Designing an antibody Fv against an archaeal glutaredoxin

Target, an archaeal glutaredoxin: MYNPVTAHDTAMAEIDLYDRPDCPYSKRVRRVLDVLSVDYEETIVPSDKDDRDELESLTGQRGVPVIIDDNHPNGLSGSGDIADYIKTNYE

Starting Fv, numbered sequentially along each chain: VH: QVHLEESGGGLVKPGGSLRLSCVASGFTFSSYRMSWIRQAPGKGLEWLSYIRGSGSPTSNADSMKGRFTISRDNARSSLYLQVHSLRVEDTAVYYCARSLSYSGKWITSLDHWGQGTLVTVSS VL: QSALTQPPSASGTPGQRVTISCSGSSSKIIYQPIHWYQQLPGTAPKLLIYSNDQRPSGVPDRFSGSRSGTSASLAISGLRSEDEADYYCAAKDFVTLAGVFGTGTKVTVL

Here is the predicted structure of the unmutated complex.
Amino acid sequence: MYNPVTAHDTAMAEIDLYDRPDCPYSKRVRRVLDVLSVDYEETIVPSDKDDRDELESLTGQRGVPVIIDDNHPNGLSGSGDIADYIKTNYE
Amino acid sequence: QVHLEESGGGLVKPGGSLRLSCVASGFTFSSYRMSWIRQAPGKGLEWLSYIRGSGSPTSNADSMKGRFTISRDNARSSLYLQVHSLRVEDTAVYYCARSLSYSGKWITSLDHWGQGTLVTVSS
Amino acid sequence: QSALTQPPSASGTPGQRVTISCSGSSSKIIYQPIHWYQQLPGTAPKLLIYSNDQRPSGVPDRFSGSRSGTSASLAISGLRSEDEADYYCAAKDFVTLAGVFGTGTKVTVL
Repeated sequence: MYNPVTAHDTAMAEIDLYDRPDCPYSKRVRRVLDVLSVDYEETIVPSDKDDRDELESLTGQRGVPVIIDDNHPNGLSGSGDIADYIKTNYE
Repeated sequence: QVHLEESGGGLVKPGGSLRLSCVASGFTFSSYRMSWIRQAPGKGLEWLSYIRGSGSPTSNADSMKGRFTISRDNARSSLYLQVHSLRVEDTAVYYCARSLSYSGKWITSLDHWGQGTLVTVSS
Repeated sequence: QSALTQPPSASGTPGQRVTISCSGSSSKIIYQPIHWYQQLPGTAPKLLIYSNDQRPSGVPDRFSGSRSGTSASLAISGLRSEDEADYYCAAKDFVTLAGVFGTGTKVTVL
């Protein structure tokens, strides 16, 4: 009897990442996502925090990186917290 | 071979409703984000809505607010657009399209499109 | 409504090079990568260029994309009669996460 459970039942990612290419904290998060083969979509924010009104409306803050997924519809920020979350909840 | 086929278009009166459908084949439907786009006769492209693989929609375009609802049924490999309170200016060809996925990263570009379904809203 | 502006038309004779610009509004000028679509008469659009300058499989290398600051450009080298079409740029909209299409450019082959 074959077990129908596959990796996609536990690992399908729906991560939206808000970041900047020149941010080392964002680079850490992208590397964790890439190494763990977690799917994501990137949205680049303006370099000046004062220009990030939309990010603040979405997540309540203006910093990057931030992820949004089904578990964090208003965002999870902080590259260390994000990395720990991805490692624990996405494989 | 990736294929997307829209259906459910037709002639409706102003104030009417339709449900548009898009059946997908040739790829793992639930792994791809999907969109609806429309094009009024002689006009440009308008990106209407975008839905995650899980079925969680993002915010809709302003023209859709309160009148159109995107959804998907991953078990049937199908994408839907429920349209209400139709107006003459909603007359258009409606396309479904899937987002490009590259090395596990979705890109907001549409690598495959259906051929469209025509909605005509006329008194 | 559209944040991406294109010239309404461009033309050339067979064998020539045609370029099409795509420029963003001043408030949210293109932080996002630019994508390009070709729409032949009576057909659905087709992805031509993604992420500023990447060609999908099957797109000839006479189509190229580039980006400089707040502007993007599509170039068609060796223009052919079958290139007569409408061309649209697009970028992600920060709020909806969907896209916004440019105003479109009709290319005519003389």

Every structure and change in binding described here comes from a computational model, not from measurement.

1. Problem: Does VH R33Y+S56Y strengthen the binder's hold on the target? Solution: No, predicted binding gets far weaker. In the starting design, our first template, VH R33 forms salt bridges with target E14, D16 and E41, and VH S56 hydrogen-bonds to target D70. The variant cannot be placed reliably, so its contacts are unknown, but removing a positive charge from among three carboxylates is a plausible cause. The template stays.

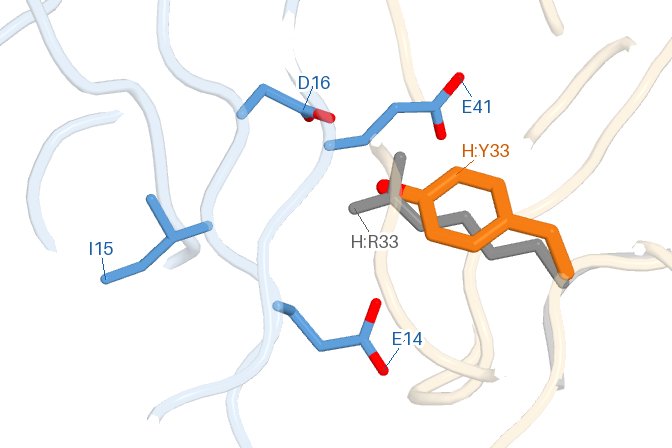
VH R33Y, laid onto the template's pose near target E14, D16 and E41, with the old side chain gray, the new one orange and target residues blue. Dashes in these pictures mark polar contacts in a single prediction; only those that persist from model to model count as bonds in the text.

2. Problem: Can you tell whether VH G53H+S56R gives the target a stronger partner than the template? Solution: The predicted partner is about equivalent. VH G53's backbone hydrogen bond to target E14 gives way to histidine packing there and a hydrogen bond to the target A13 backbone. VH R56 turns the hydrogen bond with target D70 into a salt bridge. These contacts do not explain the lack of gain, and neither substitution is kept.

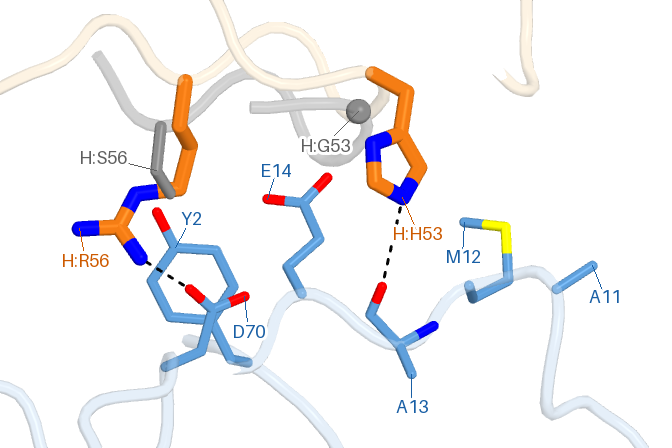
VH G53H+S56R, with target A13, E14 and D70.

3. Problem: How does VH G104R+W106E alter the interaction? Solution: The modelled interaction is diminished. VH W106 lies against target E14, D39, Y40 and E41 and pairs its backbone with that of Y40, whereas glutamate makes no lasting contact. VH R104 keeps its own backbone bond to target Y40 and adds packing, but the binder shifts. Trading a broad ring for a negative charge on this acidic surface probably does the damage. The pair is dropped.

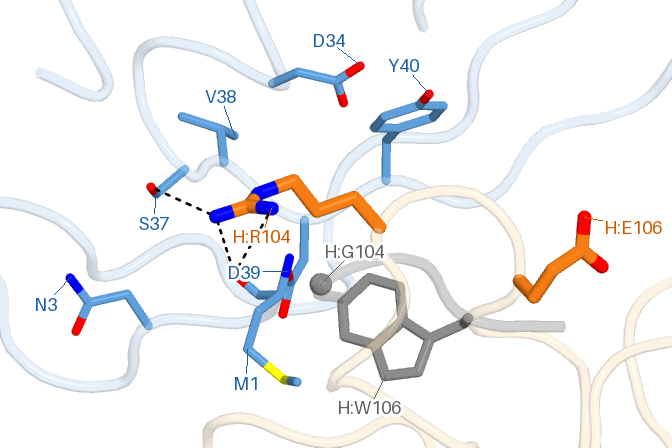
VH G104R+W106E, with target D34, S37, D39 and Y40.

4. Problem: What happens to binding in the VL K92T+V95R variant? Solution: It is predicted to fall sharply. VL K92 forms a salt bridge with target E41 and a hydrogen bond with T43, while VL V95 rests against target E54. No dependable structure emerges for the variant. Short, neutral threonine presumably cannot replace the lysine, though the bulky arginine may also interfere. The template is unchanged.

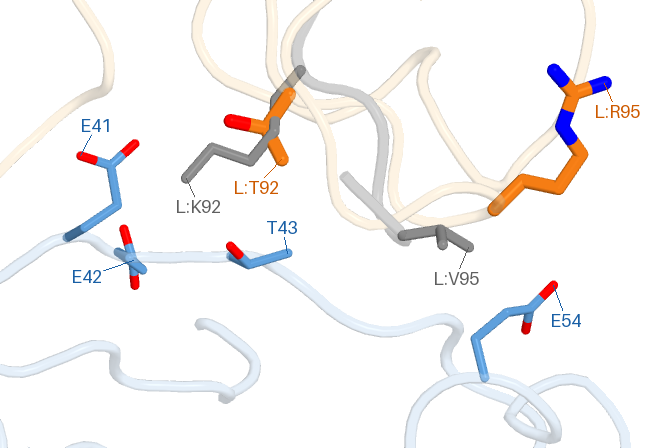
VL K92T+V95R, with target E41, T43 and E54.

5. Problem: Does VH R33G + VL L97Q tighten the binder's grip? Solution: No, computed binding is much weaker. Glycine has no side chain to make VH R33's three salt bridges, and polar glutamine replaces a leucine that touches target Y18. With the variant's placement uncertain, either loss could contribute. Neither substitution is retained.

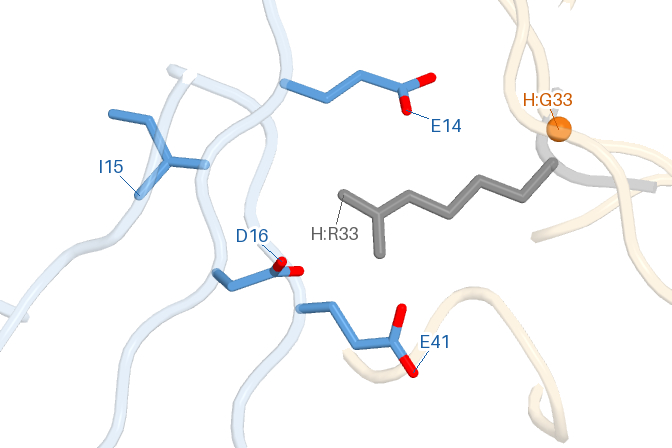
VH R33G, with target E14, D16 and E41.

6. Problem: Would VH G53L + VL S27R give the target a stronger partner? Solution: Yes, a stronger one is predicted. VH L53 preserves the backbone hydrogen bond to target E14 and adds packing against it. VL S27 has no stable contact, but arginine reaches target D51 and forms a salt bridge. Both additions may help, and their effects cannot be separated. This variant becomes the template.

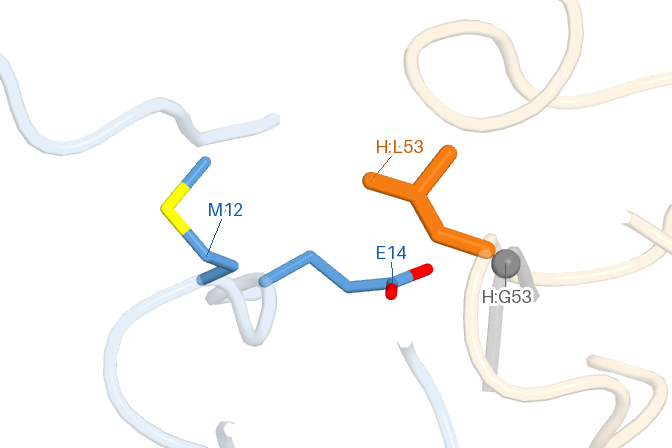
VH G53L, with target M12 and E14.

7. Problem: How does VH R52H + VL Y31F change the interaction? Solution: The computed interaction is greatly diminished. VH R52 leans on target E14 and forms a salt bridge with D16, while VL Y31 sits against target P46. The new contacts cannot be established. Phenylalanine preserves the ring, so suspicion falls more on the shorter, mostly neutral histidine. The template stands.

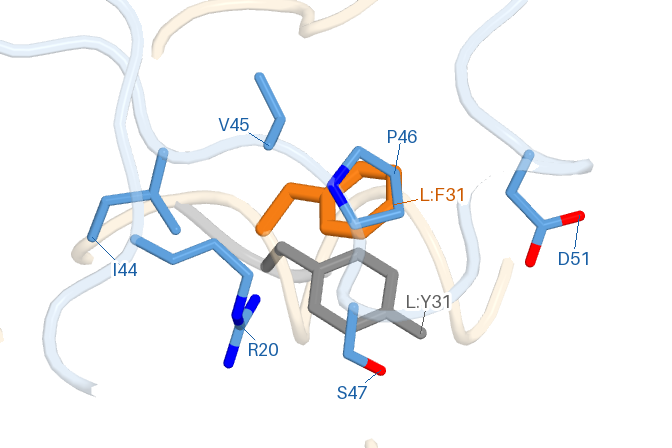
VL Y31F, laid onto the template's pose near target I44, V45 and P46.

8. Problem: What happens to binding with VH S99R? Solution: It is expected to go up. This CDR-H3 serine makes no consistent contact, whereas arginine lies against target E41 and forms a salt bridge. Elsewhere, VH Y50 lets go of target E41 and VH R52 gains a salt bridge with target D70. The benefit belongs to this single substitution, probably through its reach and positive charge. It joins the template.

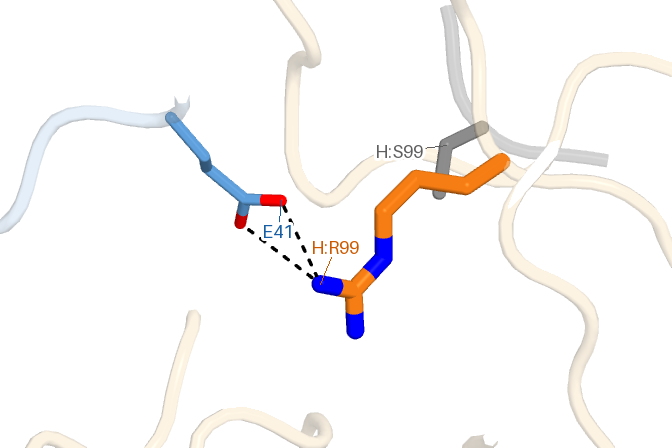
VH S99R, with target E41.

9. Problem: Does VL Y31A strengthen the hold on the target? Solution: No, predicted binding gets weaker. The tyrosine packs against target P46, but alanine only grazes I44, V45 and P46. VL R27 also loses a salt bridge with target D53, although VL K28 gains one with target E54. Aromatic rings fit well against proline, and that fit appears to matter here. The tyrosine stays.

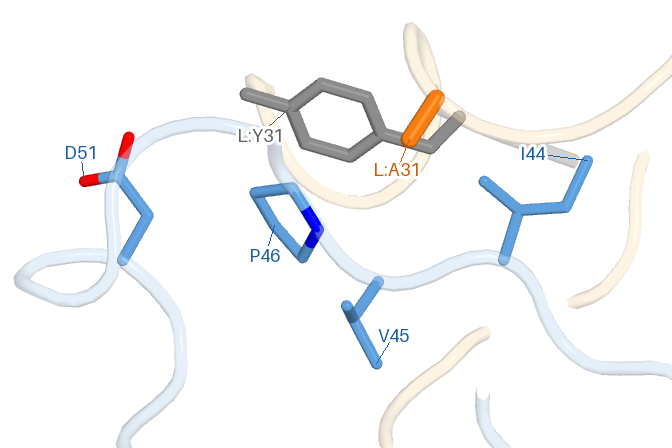
VL Y31A, with target I44, V45 and P46.

10. Problem: Can you work out whether VH L53E+R99H makes a stronger partner? Solution: The modelled partner is far weaker. VH E53 keeps the backbone bond to target E14 but replaces leucine's packing with a nearby like charge. VH H99 loses arginine's contacts with target E41, and VH R33 disengages from target E14. Added repulsion and lost attraction probably combine. Both substitutions are discarded.

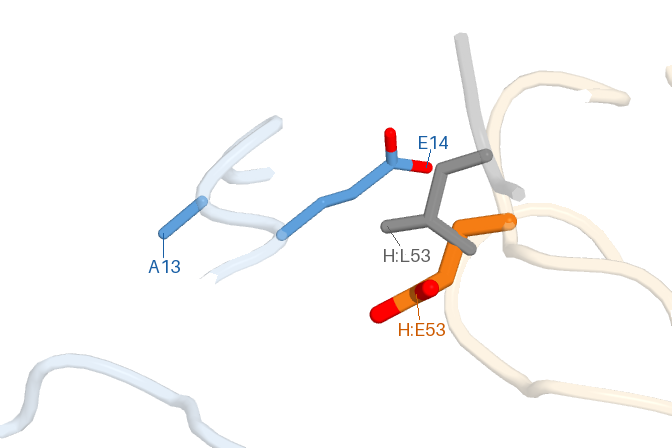
VH L53E, with target A13 and E14.

11. Problem: How does VL K28G+Q32P affect the interaction? Solution: It is greatly diminished in the prediction. VL K28 only brushes target E54, so glycine gives up little direct contact. VL Q32, however, hydrogen-bonds to the target I44 backbone, and proline loses that bond. Flexible glycine and rigid proline might also disturb the shape of CDR-L1. The template remains.

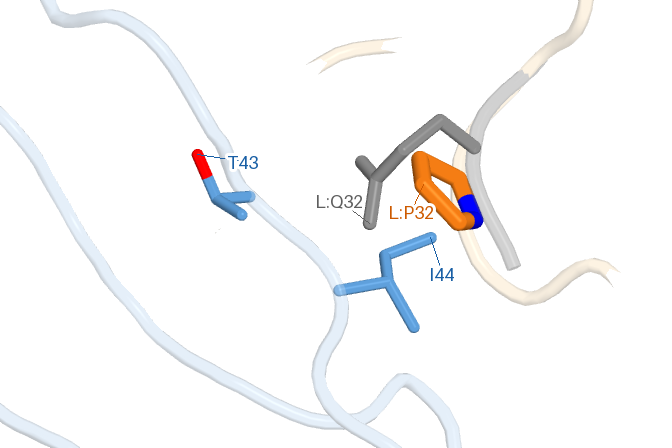
VL Q32P, with target T43 and I44.

12. Problem: What becomes of binding in the VH R52H + VL L97Y variant? Solution: It is predicted to drop steeply. In this template, VH R52 forms salt bridges with target E14, D16 and D70, while histidine manages only packing and a hydrogen bond with E14. VL Y97 maintains leucine's contact with target D16 and adds packing and a hydrogen bond with Y18. Those additions apparently cannot offset the lost charge, and the pair is set aside.

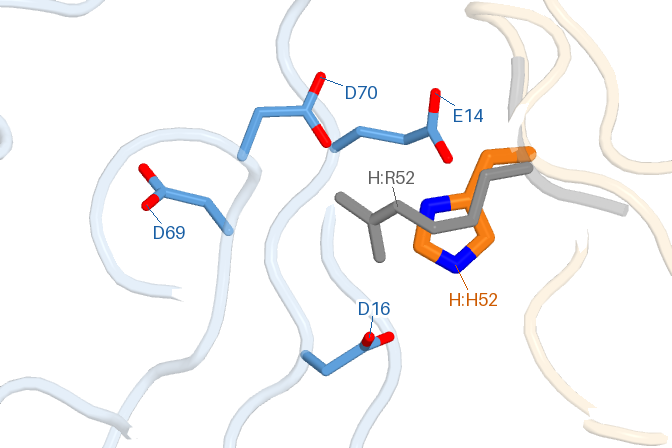
VH R52H, with target E14, D16 and D70.

13. Problem: Does VH R33L make the binder hold on more firmly? Solution: No, modelled binding weakens. Leucine still touches target E14, but the salt bridges with E14, D16 and E41 vanish. As a lone substitution, this shows that the arginine itself contributes, most likely through its charge. VH R33 remains in the template.

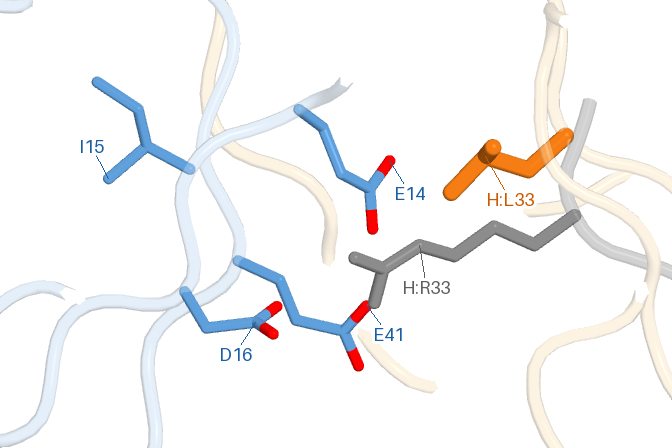
VH R33L, with target E14, D16 and E41.

14. Problem: Would the target find a stronger partner in VH G104N + VL F94M? Solution: Yes, the computed partner is stronger. VH N104 retains the backbone pairing with target Y40, touches S37, and adds hydrogen bonds to D34 and the backbones of L33 and V38. VL F94 contacts target Y18, T43, V45, E54, L55 and L58, whereas VL M94 packs only against E54 and makes a backbone hydrogen bond to Y18. The asparagine's bonds may drive the gain, but neither substitution is tested alone. Both enter the template.

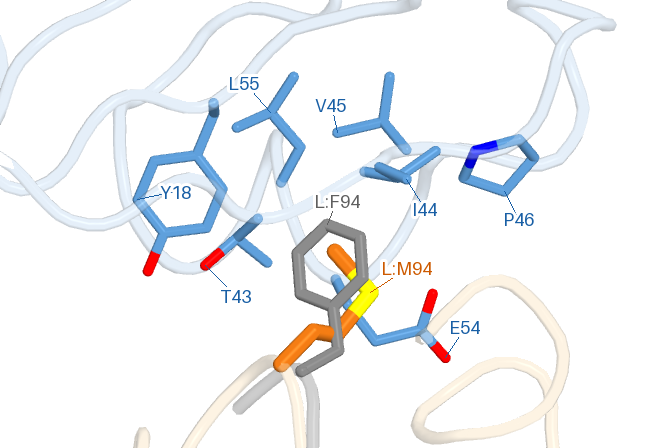
VL F94M, with target Y18, T43, V45, E54 and L55.

15. Problem: How does VH S103D+N104D alter the interaction? Solution: The predicted interaction is greatly diminished. VH D103 loses serine's faint contact with target D39. VH D104 keeps the backbone pairing with target Y40, but forfeits asparagine's other hydrogen bonds and brings a negative charge near D39. Aspartate's charged side chain cannot donate hydrogen bonds, which, together with repulsion, may explain the loss. Neither substitution is adopted.

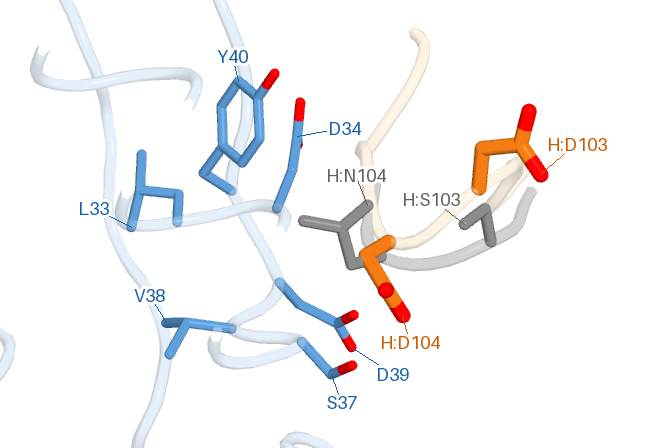
VH S103D+N104D, with target L33, D34, S37, V38, D39 and Y40.

The best design is variant 14, which carries VH G53L+S99R+G104N and VL S27R+F94M. It is predicted to bind far better than the starting Fv, and its interface is modelled with confidence.

Final sequence: VH: QVHLEESGGGLVKPGGSLRLSCVASGFTFSSYRMSWIRQAPGKGLEWLSYIRLSGSPTSNADSMKGRFTISRDNARSSLYLQVHSLRVEDTAVYYCARRLSYSNKWITSLDHWGQGTLVTVSS VL: QSALTQPPSASGTPGQRVTISCSGSSRKIIYQPIHWYQQLPGTAPKLLIYSNDQRPSGVPDRFSGSRSGTSASLAISGLRSEDEADYYCAAKDMVTLAGVFGTGTKVTVL

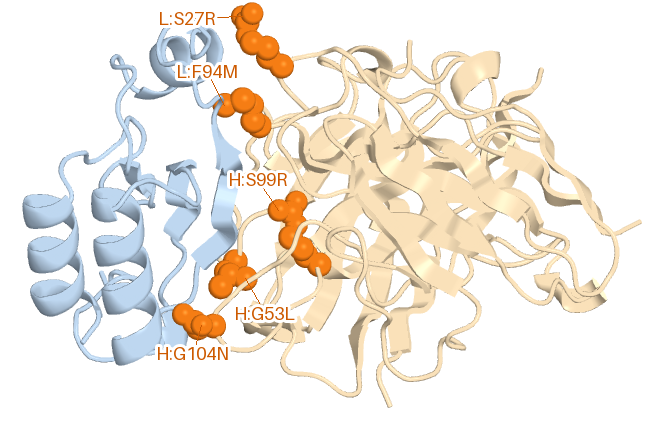
The whole final complex, with the target pale blue, the binder pale orange and side chains that differ from the start as orange spheres.

Against this target, the predictions favor long, positively charged side chains facing the acidic surface. Arginines at VH 33, 52 and 99 and lysine at VL 92 together engage target E14, D16, E41 and D70, while arginine at VL 27 meets target D51, D53 and E54. Packing comes from aromatic rings at VH 106 and VL 31 and leucine at VH 53, with methionine accommodated at VL 94. Neutral amides at VH 104 and VL 32 suit the target's exposed backbone.

The evidence is most direct for VH R33, VH R99 and VL Y31, since the other positions change only in pairs. The predictions argue against placing acidic residues beside the target's carboxylates, replacing salt-bridging residues with neutral ones or histidine, stripping away the rings at VH 106 or VL 31, and putting glycine at VL 28 together with proline at VL 32. Extra positive charge does not guarantee a gain: it appears most useful where it reaches a target carboxylate and leaves the main contacts intact.